The target was the His-Xaa-Ser system protein HxsD from Xanthomonadales.

Target sequence: MAPIRLSMDAGFFSAEVIARTAHRYTDHFFVELTSSDDVHVVTLTPKRDEVDSTSIEGRFRNDALDERLRERIRAETADLQVSLVQSALRQAMPTGPES

Starting nanobody (VHH), numbered sequentially along the chain: QVQLVESGGGPVEAGGSLRLSCAASGRGIKYYVFAWFRQAPGKEREFLSVLNNILGETSIADSVKGRFTMSRDPAKITVYLQMNGLKPEDTAVYYCAASKTFNLGGPESFGKKADWGQGTQVTVSS

Backbone model:
């Protein structure tokens, strides 16, 4: 099977985003991920001849953009969760000197 | 050019516990999938567990489920195998492995491109 190689900018996409994106493809592809601070290289090799590889680069890039959006939402939600816990702790300790 | 160094092996009495460590270094090592294998004399290498270091996901072989647990230190590239309830049948050389091949997090990630440590001996006395 002919492998498909994708280079993804590491300044724009985190390694986690690329790994989560690549994981979506493991049912039909052998996936290799080589990452550095500059670039993430993803190699997709169809497991079988009948696997449709047409437009796989475009599909992967769109999926990576989706995972990047999901990463940002997770980060914003985590910040809110921390803020809510801190607010609850302050309410539970009304005489504390900290704020 | 990945380097893996196992430690924490040694003699232990049946029923005892050990924690194995695998210190990993090399270019891009923090993006690898890691696994533990073991090999008793005269036997084939046996898969024990796998951890995807990027995602923090683990899977463990049924033969040791409930007794062995794989984990990592997120501040370092170090993976661990906690072994409880050890039996004489667990006597083997234990190997750490690392791979860039990213396929469902199972043993198939450790094909011809995997890197292996030199191993650490675990000996369980009855």
């Amino acid at each position: 099977m002919a492998p498909i190689r994708l280079s993804m900018d590491a300044g724009f996409f985190s390694a986690e985003v690329i790994a989560r994106t690549a994981h979506r493809y493991t049912d039909h592809f052998f996936v290799e991920l080589t990452s550095s601070d500059d670039v993430h290289v993803v190699t997709l090799t169809p497991k079988r001849d009948e696997v449709d590889s047409t437009s796989i680069e475009g599909r992967f890039r769109n999926d990576a953009l989706d995972e990047r959006l999901r990463e940002r939402i997770r980060a914003e939600t985590a910040d809110l969760q921390v803020s809510l816990v801190q607010s609850a702790l302050r309410q539970a300790m009304p005489t504390g000197p900290e704020s | 050019q990945v380097q893996l160094v196992e430690s924490g092996g040694g003699p232990v009495e049946a029923g005892g516990s050990l924690r194995l460590s695998c210190a990993a270094s090399g270019r891009g090592i923090k993006y690898y999938v890691f696994a533990w294998f073991r090999q008793a004399p005269g036997k084939e290498r046996e898969f024990l567990s796998v951890l995807n270091n990027i995602l923090g996901e683990t899977s463990i072989a049924d033969s040791v489920k409930g007794r062995f647990t794989m984990s990592r230190d997120p501040a370092k590239i170090t993976v661990y195998l906690q072994m409880n309830g050890l039996k004489p049948e667990d006597t083997a050389v234990y190997y750490c492995a690392a791979s860039k091949t990213f396929n469902l997090g199972g043993p198939e990630s450790f094909g011809k491109k995997a890197d292996w440590g030199q191993g650490t001996q675990v000996t369980v006395s009855s």

All structures and changes in binding described here were predicted by computation, and none was measured.

The first design introduced T101R and N103L into CDR3 of the starting nanobody, which served as the parent sequence, and predicted binding was essentially unchanged. Binder Thr101 had only grazed target Val31 and Glu32, whereas arginine packed against target Phe30 and Glu32 and formed a salt bridge with the latter. Leucine, however, could not keep the hydrogen bond from binder Asn103 to target Lys47. The effects may have cancelled, and neither change was kept.

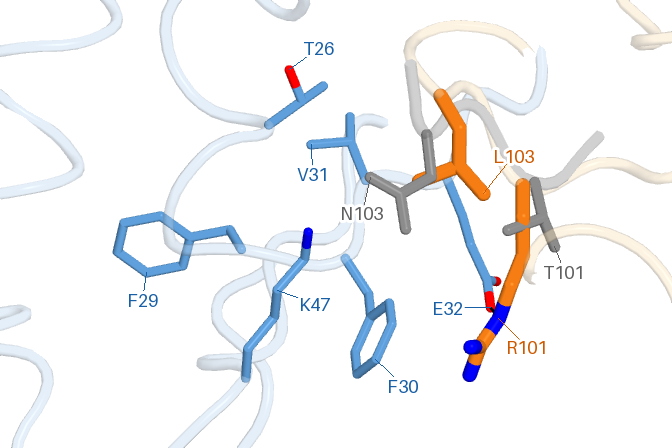
T101R and N103L, with old side chains in gray, new ones in orange and target residues, including Phe30, Glu32 and Lys47, in blue. Each close-up shows one of several predicted models, with close polar atoms joined by dashes; the text counts only contacts that most of the models share.

F102Y with L104F left the modelled interface about as favorable as before. Binder Phe102 had rested on target Ala19, His23 and Val31, with a backbone hydrogen bond to Val31; Tyr102 instead packed against target Leu33 and bonded to its backbone. Binder Phe104 covered target Ala19, Ala22, Thr26 and Val31, where leucine had reached only Thr26. One aromatic ring thus largely took over from another, and the parent sequence was retained.

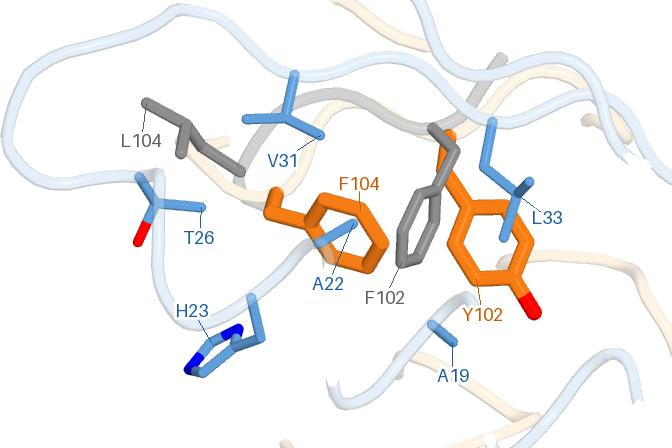
F102Y and L104F beside target Ala19, Ala22, His23, Thr26, Val31 and Leu33.

Y31L in CDR1 and L55Y in CDR2 were together predicted to impair binding. In the parent sequence, Tyr31 lay against target Ala15, Ser35 and Ser36, and Leu55 against Ala19 and Arg20 of the target helix. The design could not be placed reliably, so its new contacts were unknown. Removing a ring at one site or adding one at the other may have spoiled the fit.

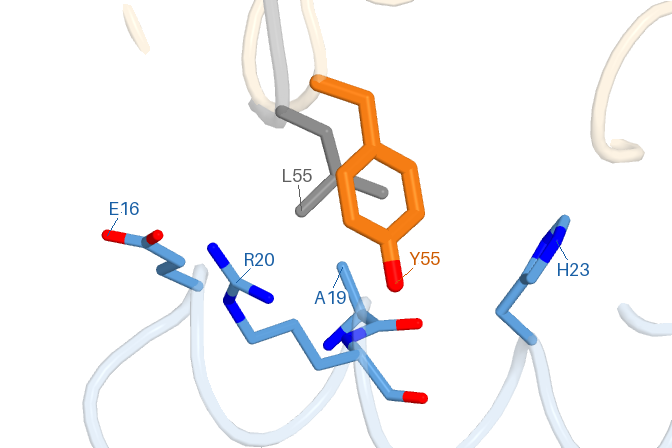
L55Y with target Glu16, Ala19, Arg20 and His23.

Combining I54S, T101E and K113R gave a predicted loss. Serine removed most of the nonpolar surface that binder Ile54 had presented to target Glu16 and Ala19, while glutamate at binder position 101 may have been repelled by target Glu32. Binder Lys113 had made no consistent contact. No dependable model of the complex emerged to distinguish these possibilities.

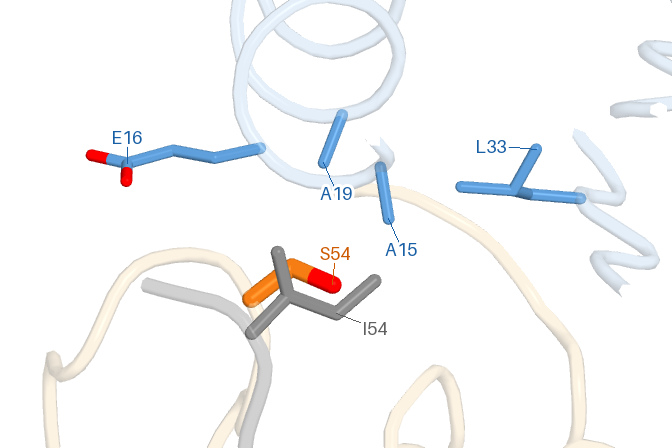
I54S near target Ala15, Glu16, Ala19 and Leu33.

With T101I, F102S and L104Y, the modelled interface deteriorated. The binder's orientation became uncertain, plausibly because a small, polar serine could not replace the Phe102 ring against target Ala19, His23 and Val31. Any compensation from tyrosine at binder position 104 was evidently insufficient in this combination.

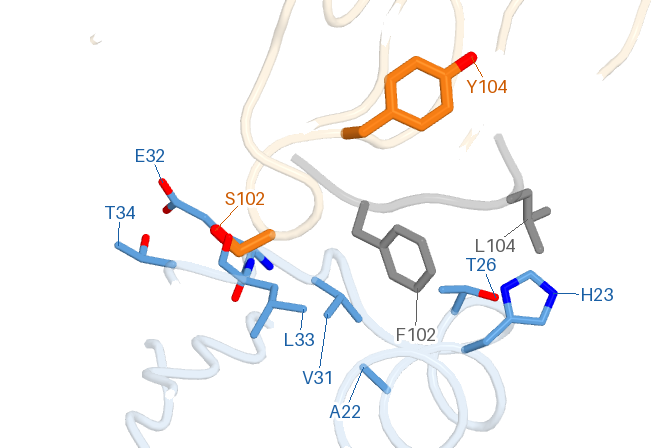
F102S and L104Y among target Ala22, His23, Thr26, Val31 and Leu33.

The design carrying L55N and T101V had reduced predicted binding. Asparagine is close to leucine in size but polar, and so may have been less suited to binder Leu55's place against target Ala19 and Arg20. Valine kept the shape of binder Thr101 without its hydroxyl. The bound geometry was unresolved, and neither change could be singled out.

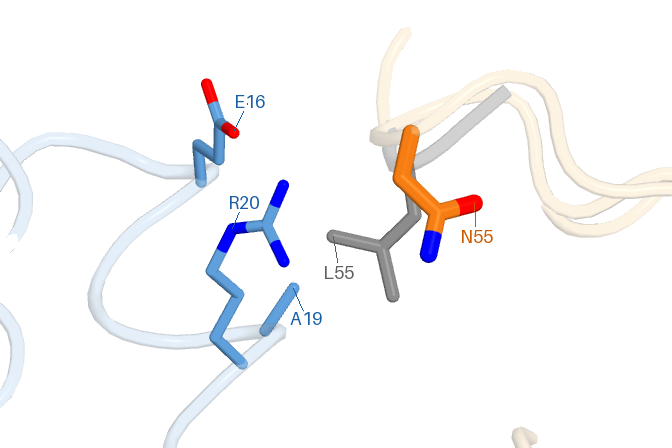
L55N alongside target Glu16, Ala19 and Arg20.

K30A, L55Q and T101H together produced a predicted loss. Binder Lys30 had only brushed target Asp37, and binder Thr101 was also marginal at the interface. Exchanging the packed binder Leu55 for a polar amide was therefore a plausible cause, although no trustworthy arrangement of the chains was obtained.

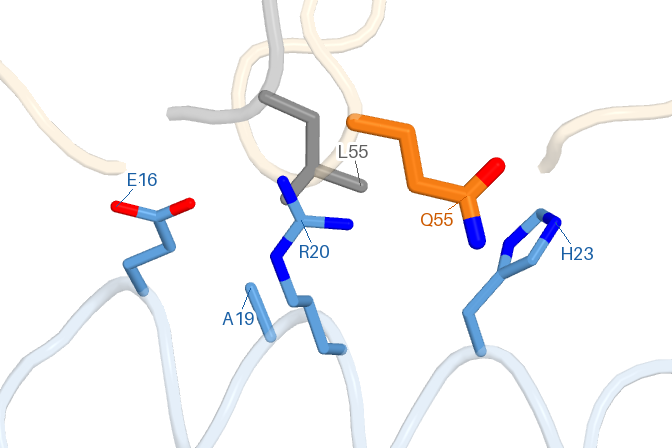
L55Q near target Glu16, Ala19, Arg20 and His23.

When I54H, L55A and N103Y were introduced, predicted binding was reduced. The CDR2 changes replaced the aliphatic pair lying on target Glu16, Ala19 and Arg20 with a polar ring and a methyl group, probably weakening packing against the helix. The amide of binder Asn103, which had bonded to target Lys47, was removed as well. Replacement contacts could not be assigned.

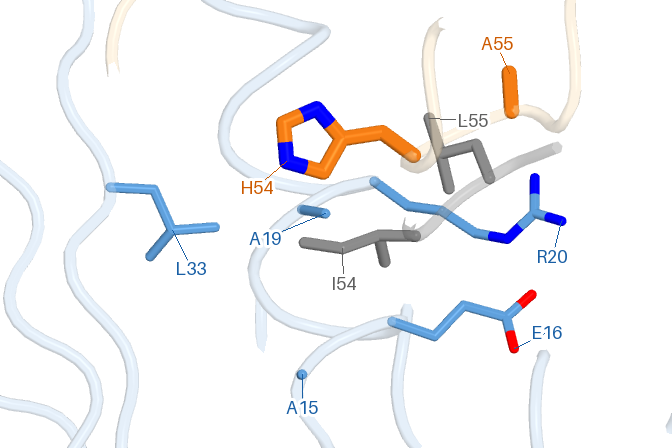
I54H and L55A with target Ala15, Glu16, Ala19 and Arg20.

The pairing of Y31S with F102Y was predicted to impair binding. Serine offered much less surface than binder Tyr31 had laid against target Ala15, Ser35 and Ser36. Binder Tyr102 had been tolerated earlier, but alongside Phe104, which was absent here. Either change could have contributed to the poorly defined complex, and the starting nanobody remained the parent sequence.

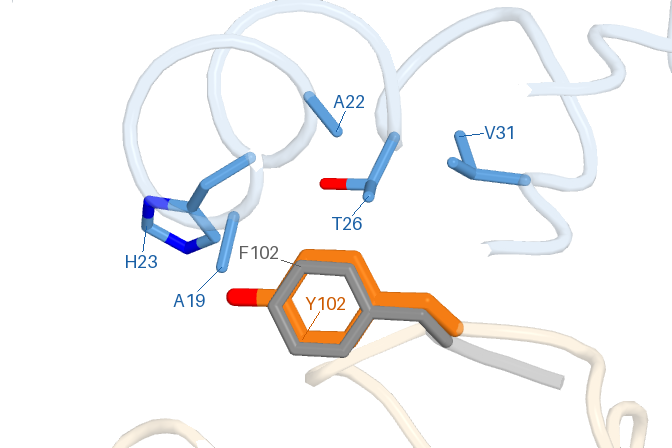
F102Y beside target Ala19, Ala22, His23, Thr26 and Val31.

The pairing of F102L with L104F was predicted to improve binding. Binder Leu102 packed against target Leu33, and its backbone hydrogen bond moved there from target Val31. Binder Phe104 took up backbone bonding to Val31 and, where leucine had met only target Thr26, spread across target Ala19, Ala22, His23, Thr26, Val31 and Leu33. A broad hydrophobic ring appeared well suited to this surface between helix and strand. The design differed from F102Y with L104F only at position 102, so leucine was favored over tyrosine there when Phe104 was present, perhaps because it left the ring more room. It became the parent sequence.

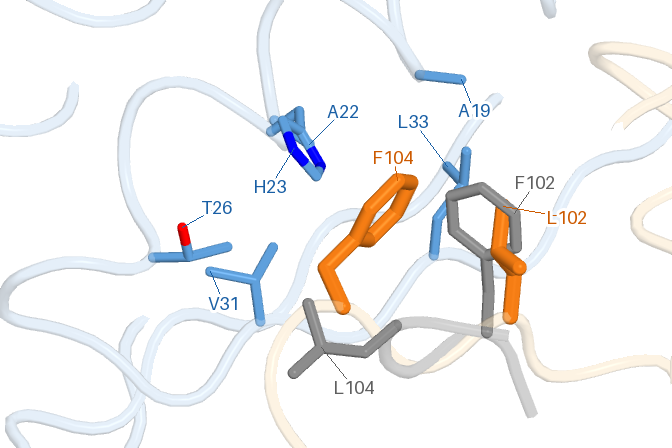
F102L and L104F with target Ala19, Ala22, His23, Thr26, Val31 and Leu33.

Adding I54L and N103Y to this parent sequence caused a large predicted loss. Binder Ile54 had been packed against target Ala15, and binder Asn103 had only skimmed target Val31 and Glu32. Altered branching in CDR2 or a bulky ring between the backbone-bonded CDR3 residues may have been disruptive. The design had no reliable placement, however, and the modest former contacts did not explain the size of the loss.

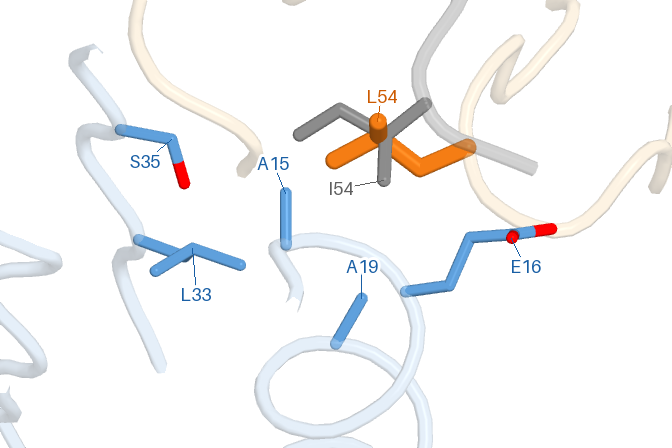
I54L near target Ala15, Glu16, Ala19, Leu33 and Ser35.

T101I, N103R and G105E together brought a large predicted gain. Binder Arg103 packed against target Glu32 and formed a salt bridge with it, replacing the glancing contact of asparagine. Binder Glu105 paired with target Lys47, whereas glycine had scarcely reached target Thr26. Binder Ile101 preserved threonine's packing against target Glu32 but gave up its hydrogen bond to target Thr34. Binder Phe104 also lost its backbone bond to target Val31 and its contact with Leu33. The complementary charges probably outweighed these losses, though no change was tested alone. All three were carried into the new parent sequence.

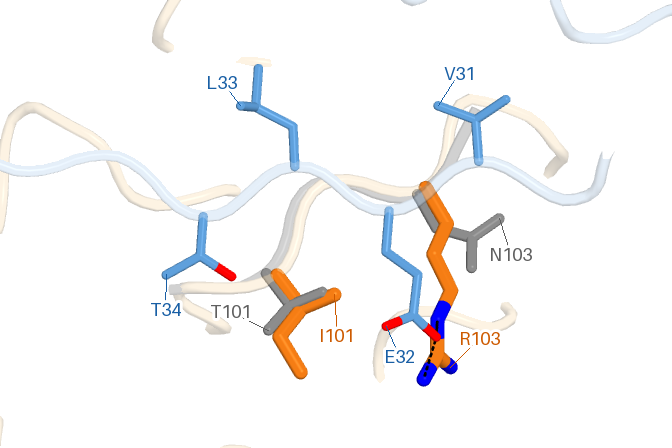
T101I and N103R along target Val31, Glu32, Leu33 and Thr34.

After Y31L, L55M and F104N, the modelled interface deteriorated sharply. Asparagine was unlikely to replace the packing of binder Phe104 against target Ala19, Ala22, His23, Thr26 and Val31. Leucine lacked the ring and hydroxyl of binder Tyr31, which in this parent sequence also hydrogen-bonded to target Asp37. Methionine was a milder substitute for binder Leu55, but its effect could not be separated, and the complex was left ill defined.

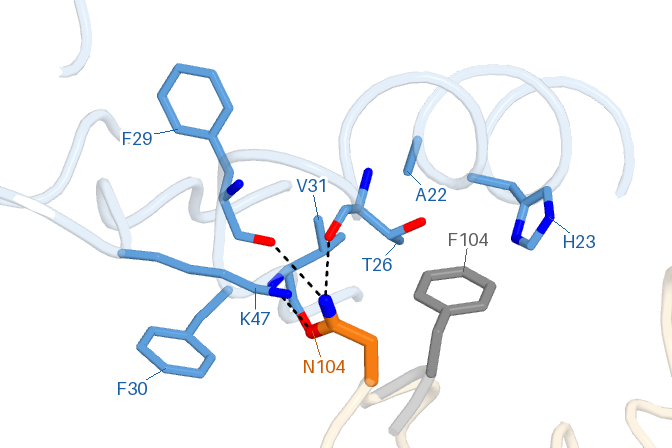
F104N among target Ala22, His23, Thr26, Phe29 and Val31.

For I54Y, L55K and R103Y, predicted binding was greatly reduced. Tyrosine could not reproduce the salt bridge from binder Arg103 to target Glu32. In CDR2, a large ring replaced the isoleucine on target Ala15, and a positive charge replaced the leucine on target Glu16, Ala19 and Arg20. Crowding or repulsion by Arg20 was possible, but no credible bound structure was available to show either.

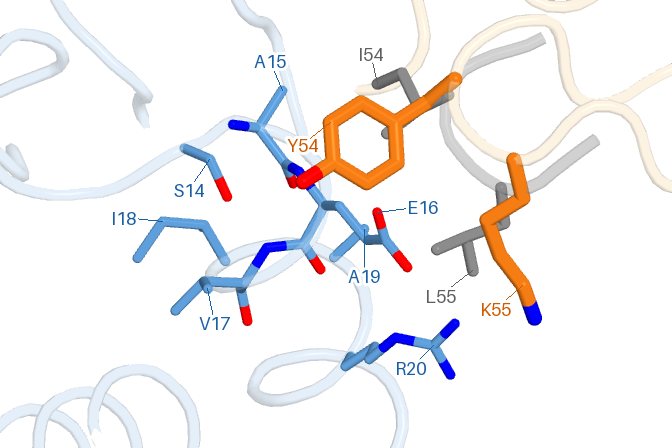
I54Y and L55K beside target Ala15, Glu16, Ala19 and Arg20.

L55S and L102V were jointly predicted to impair binding severely. Both shortened a binder leucine, one resting on the target helix and the other on target Leu33, and the nanobody no longer had a well-defined position. Serine probably left the helix poorly covered, while valine, although hydrophobic, may have lacked the reach to pack against the strand.

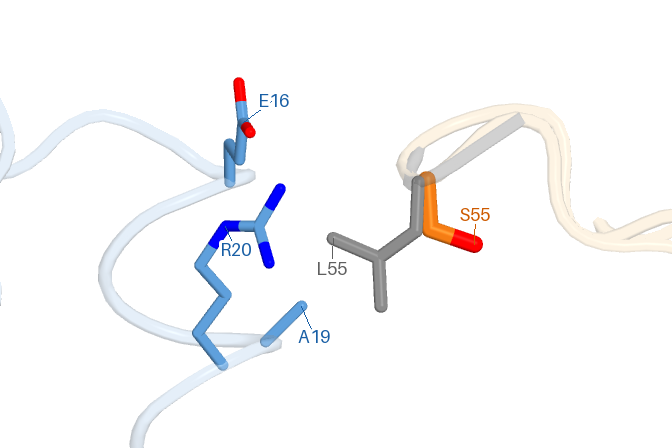
L55S with target Glu16, Ala19 and Arg20.

A design with R103P and E105D showed a large predicted loss. Proline removed the charge that had paired with target Glu32 and may have distorted the binder backbone beside Leu102, which had bonded to target Leu33. Aspartate kept the charge of binder Glu105 but offered less reach toward target Lys47. The resulting contacts were too uncertain to apportion the effect.

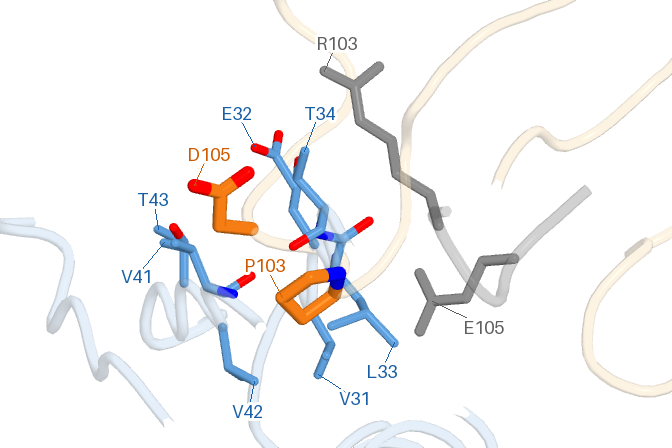
R103P and E105D near target Val31, Glu32, Leu33 and Thr34.

With Y31I and I54V, predicted binding was much reduced. Binder Ile31 still packed against target Ser35 and Ser36, but lost tyrosine's contacts with target Ala15 and Asp37, including the hydrogen bond. The salt bridge to Asp37 passed from binder Lys30 to binder Arg27. Binder Val54 stayed on target Ala15, as isoleucine had, so loss of the tyrosine seemed the likelier cause, though it was not isolated.

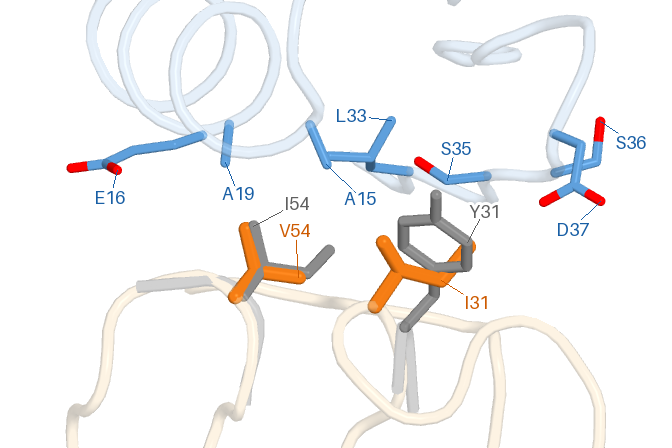
Y31I and I54V with target Ala15, Ser35, Ser36 and Asp37.

I54L combined with R103I made the modelled interface deteriorate markedly. Isoleucine could not supply the charge that binder Arg103 had offered target Glu32, and leucine reshaped the binder side chain that had met target Ala15. No bound arrangement was predicted with confidence. Because I54L had also appeared in an earlier large loss, the missing salt bridge could not be assumed to be the only cause.

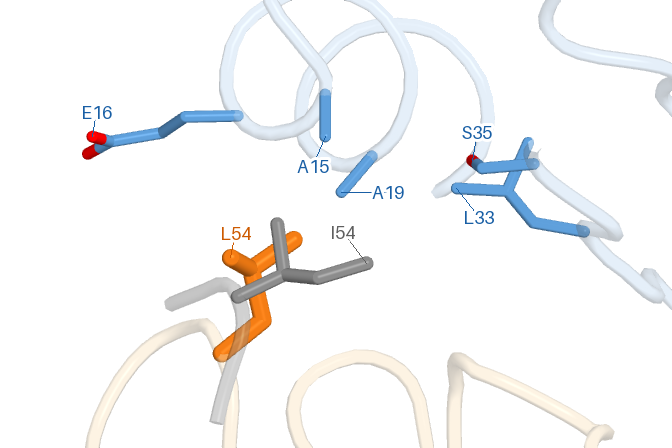
I54L alongside target Ala15, Glu16, Ala19, Leu33 and Ser35.

The best design overall carried T101I, F102L, N103R, L104F and G105E, all in CDR3. Its predicted binding was greatly improved over that of the starting nanobody, and its interface was modelled with moderate confidence.

Final sequence: QVQLVESGGGPVEAGGSLRLSCAASGRGIKYYVFAWFRQAPGKEREFLSVLNNILGETSIADSVKGRFTMSRDPAKITVYLQMNGLKPEDTAVYYCAASKILRFEGPESFGKKADWGQGTQVTVSS

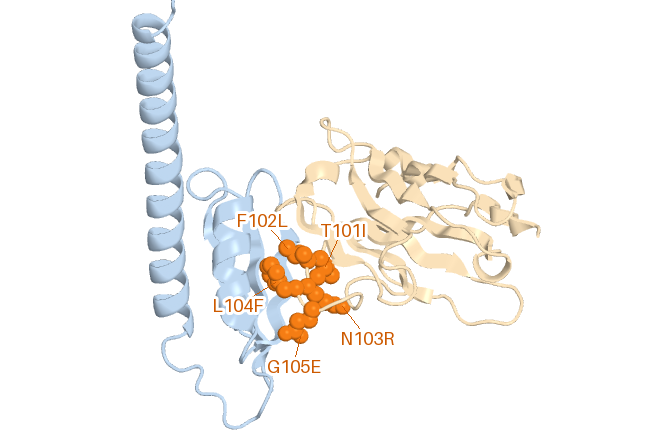
The final complex, with the target in pale blue, the binder in pale orange and side chains that differ from the start as orange spheres.

The predictions favored a CDR3 that ran along the target strand, combining hydrophobic packing with complementary charges. Binder Leu102 packed against target Leu33 and bonded to its backbone, while the ring of binder Phe104 covered target Ala19, Ala22, His23, Thr26 and Val31. A positive arginine at binder position 103 met target Glu32, and a negative glutamate at 105 met target Lys47. Binder Lys100 and Ile101 added packing against target Thr34 and Glu32, respectively.

Outside CDR3, the predictions favored the original binder residues: Lys30 and the aromatic, hydrogen-bonding Tyr31 at the target loop around Asp37, and the aliphatic Ile54 and Leu55 on the target helix. Every design that altered binder Tyr31, Ile54 or Leu55 had reduced predicted binding, although each carried more than one change. With the same caveat, the predictions argued against polar, shortened or bulky replacements for that CDR2 pair, against leaving the surface between helix and strand without a phenylalanine, and against removing the charge of binder Arg103 once it was paired with target Glu32.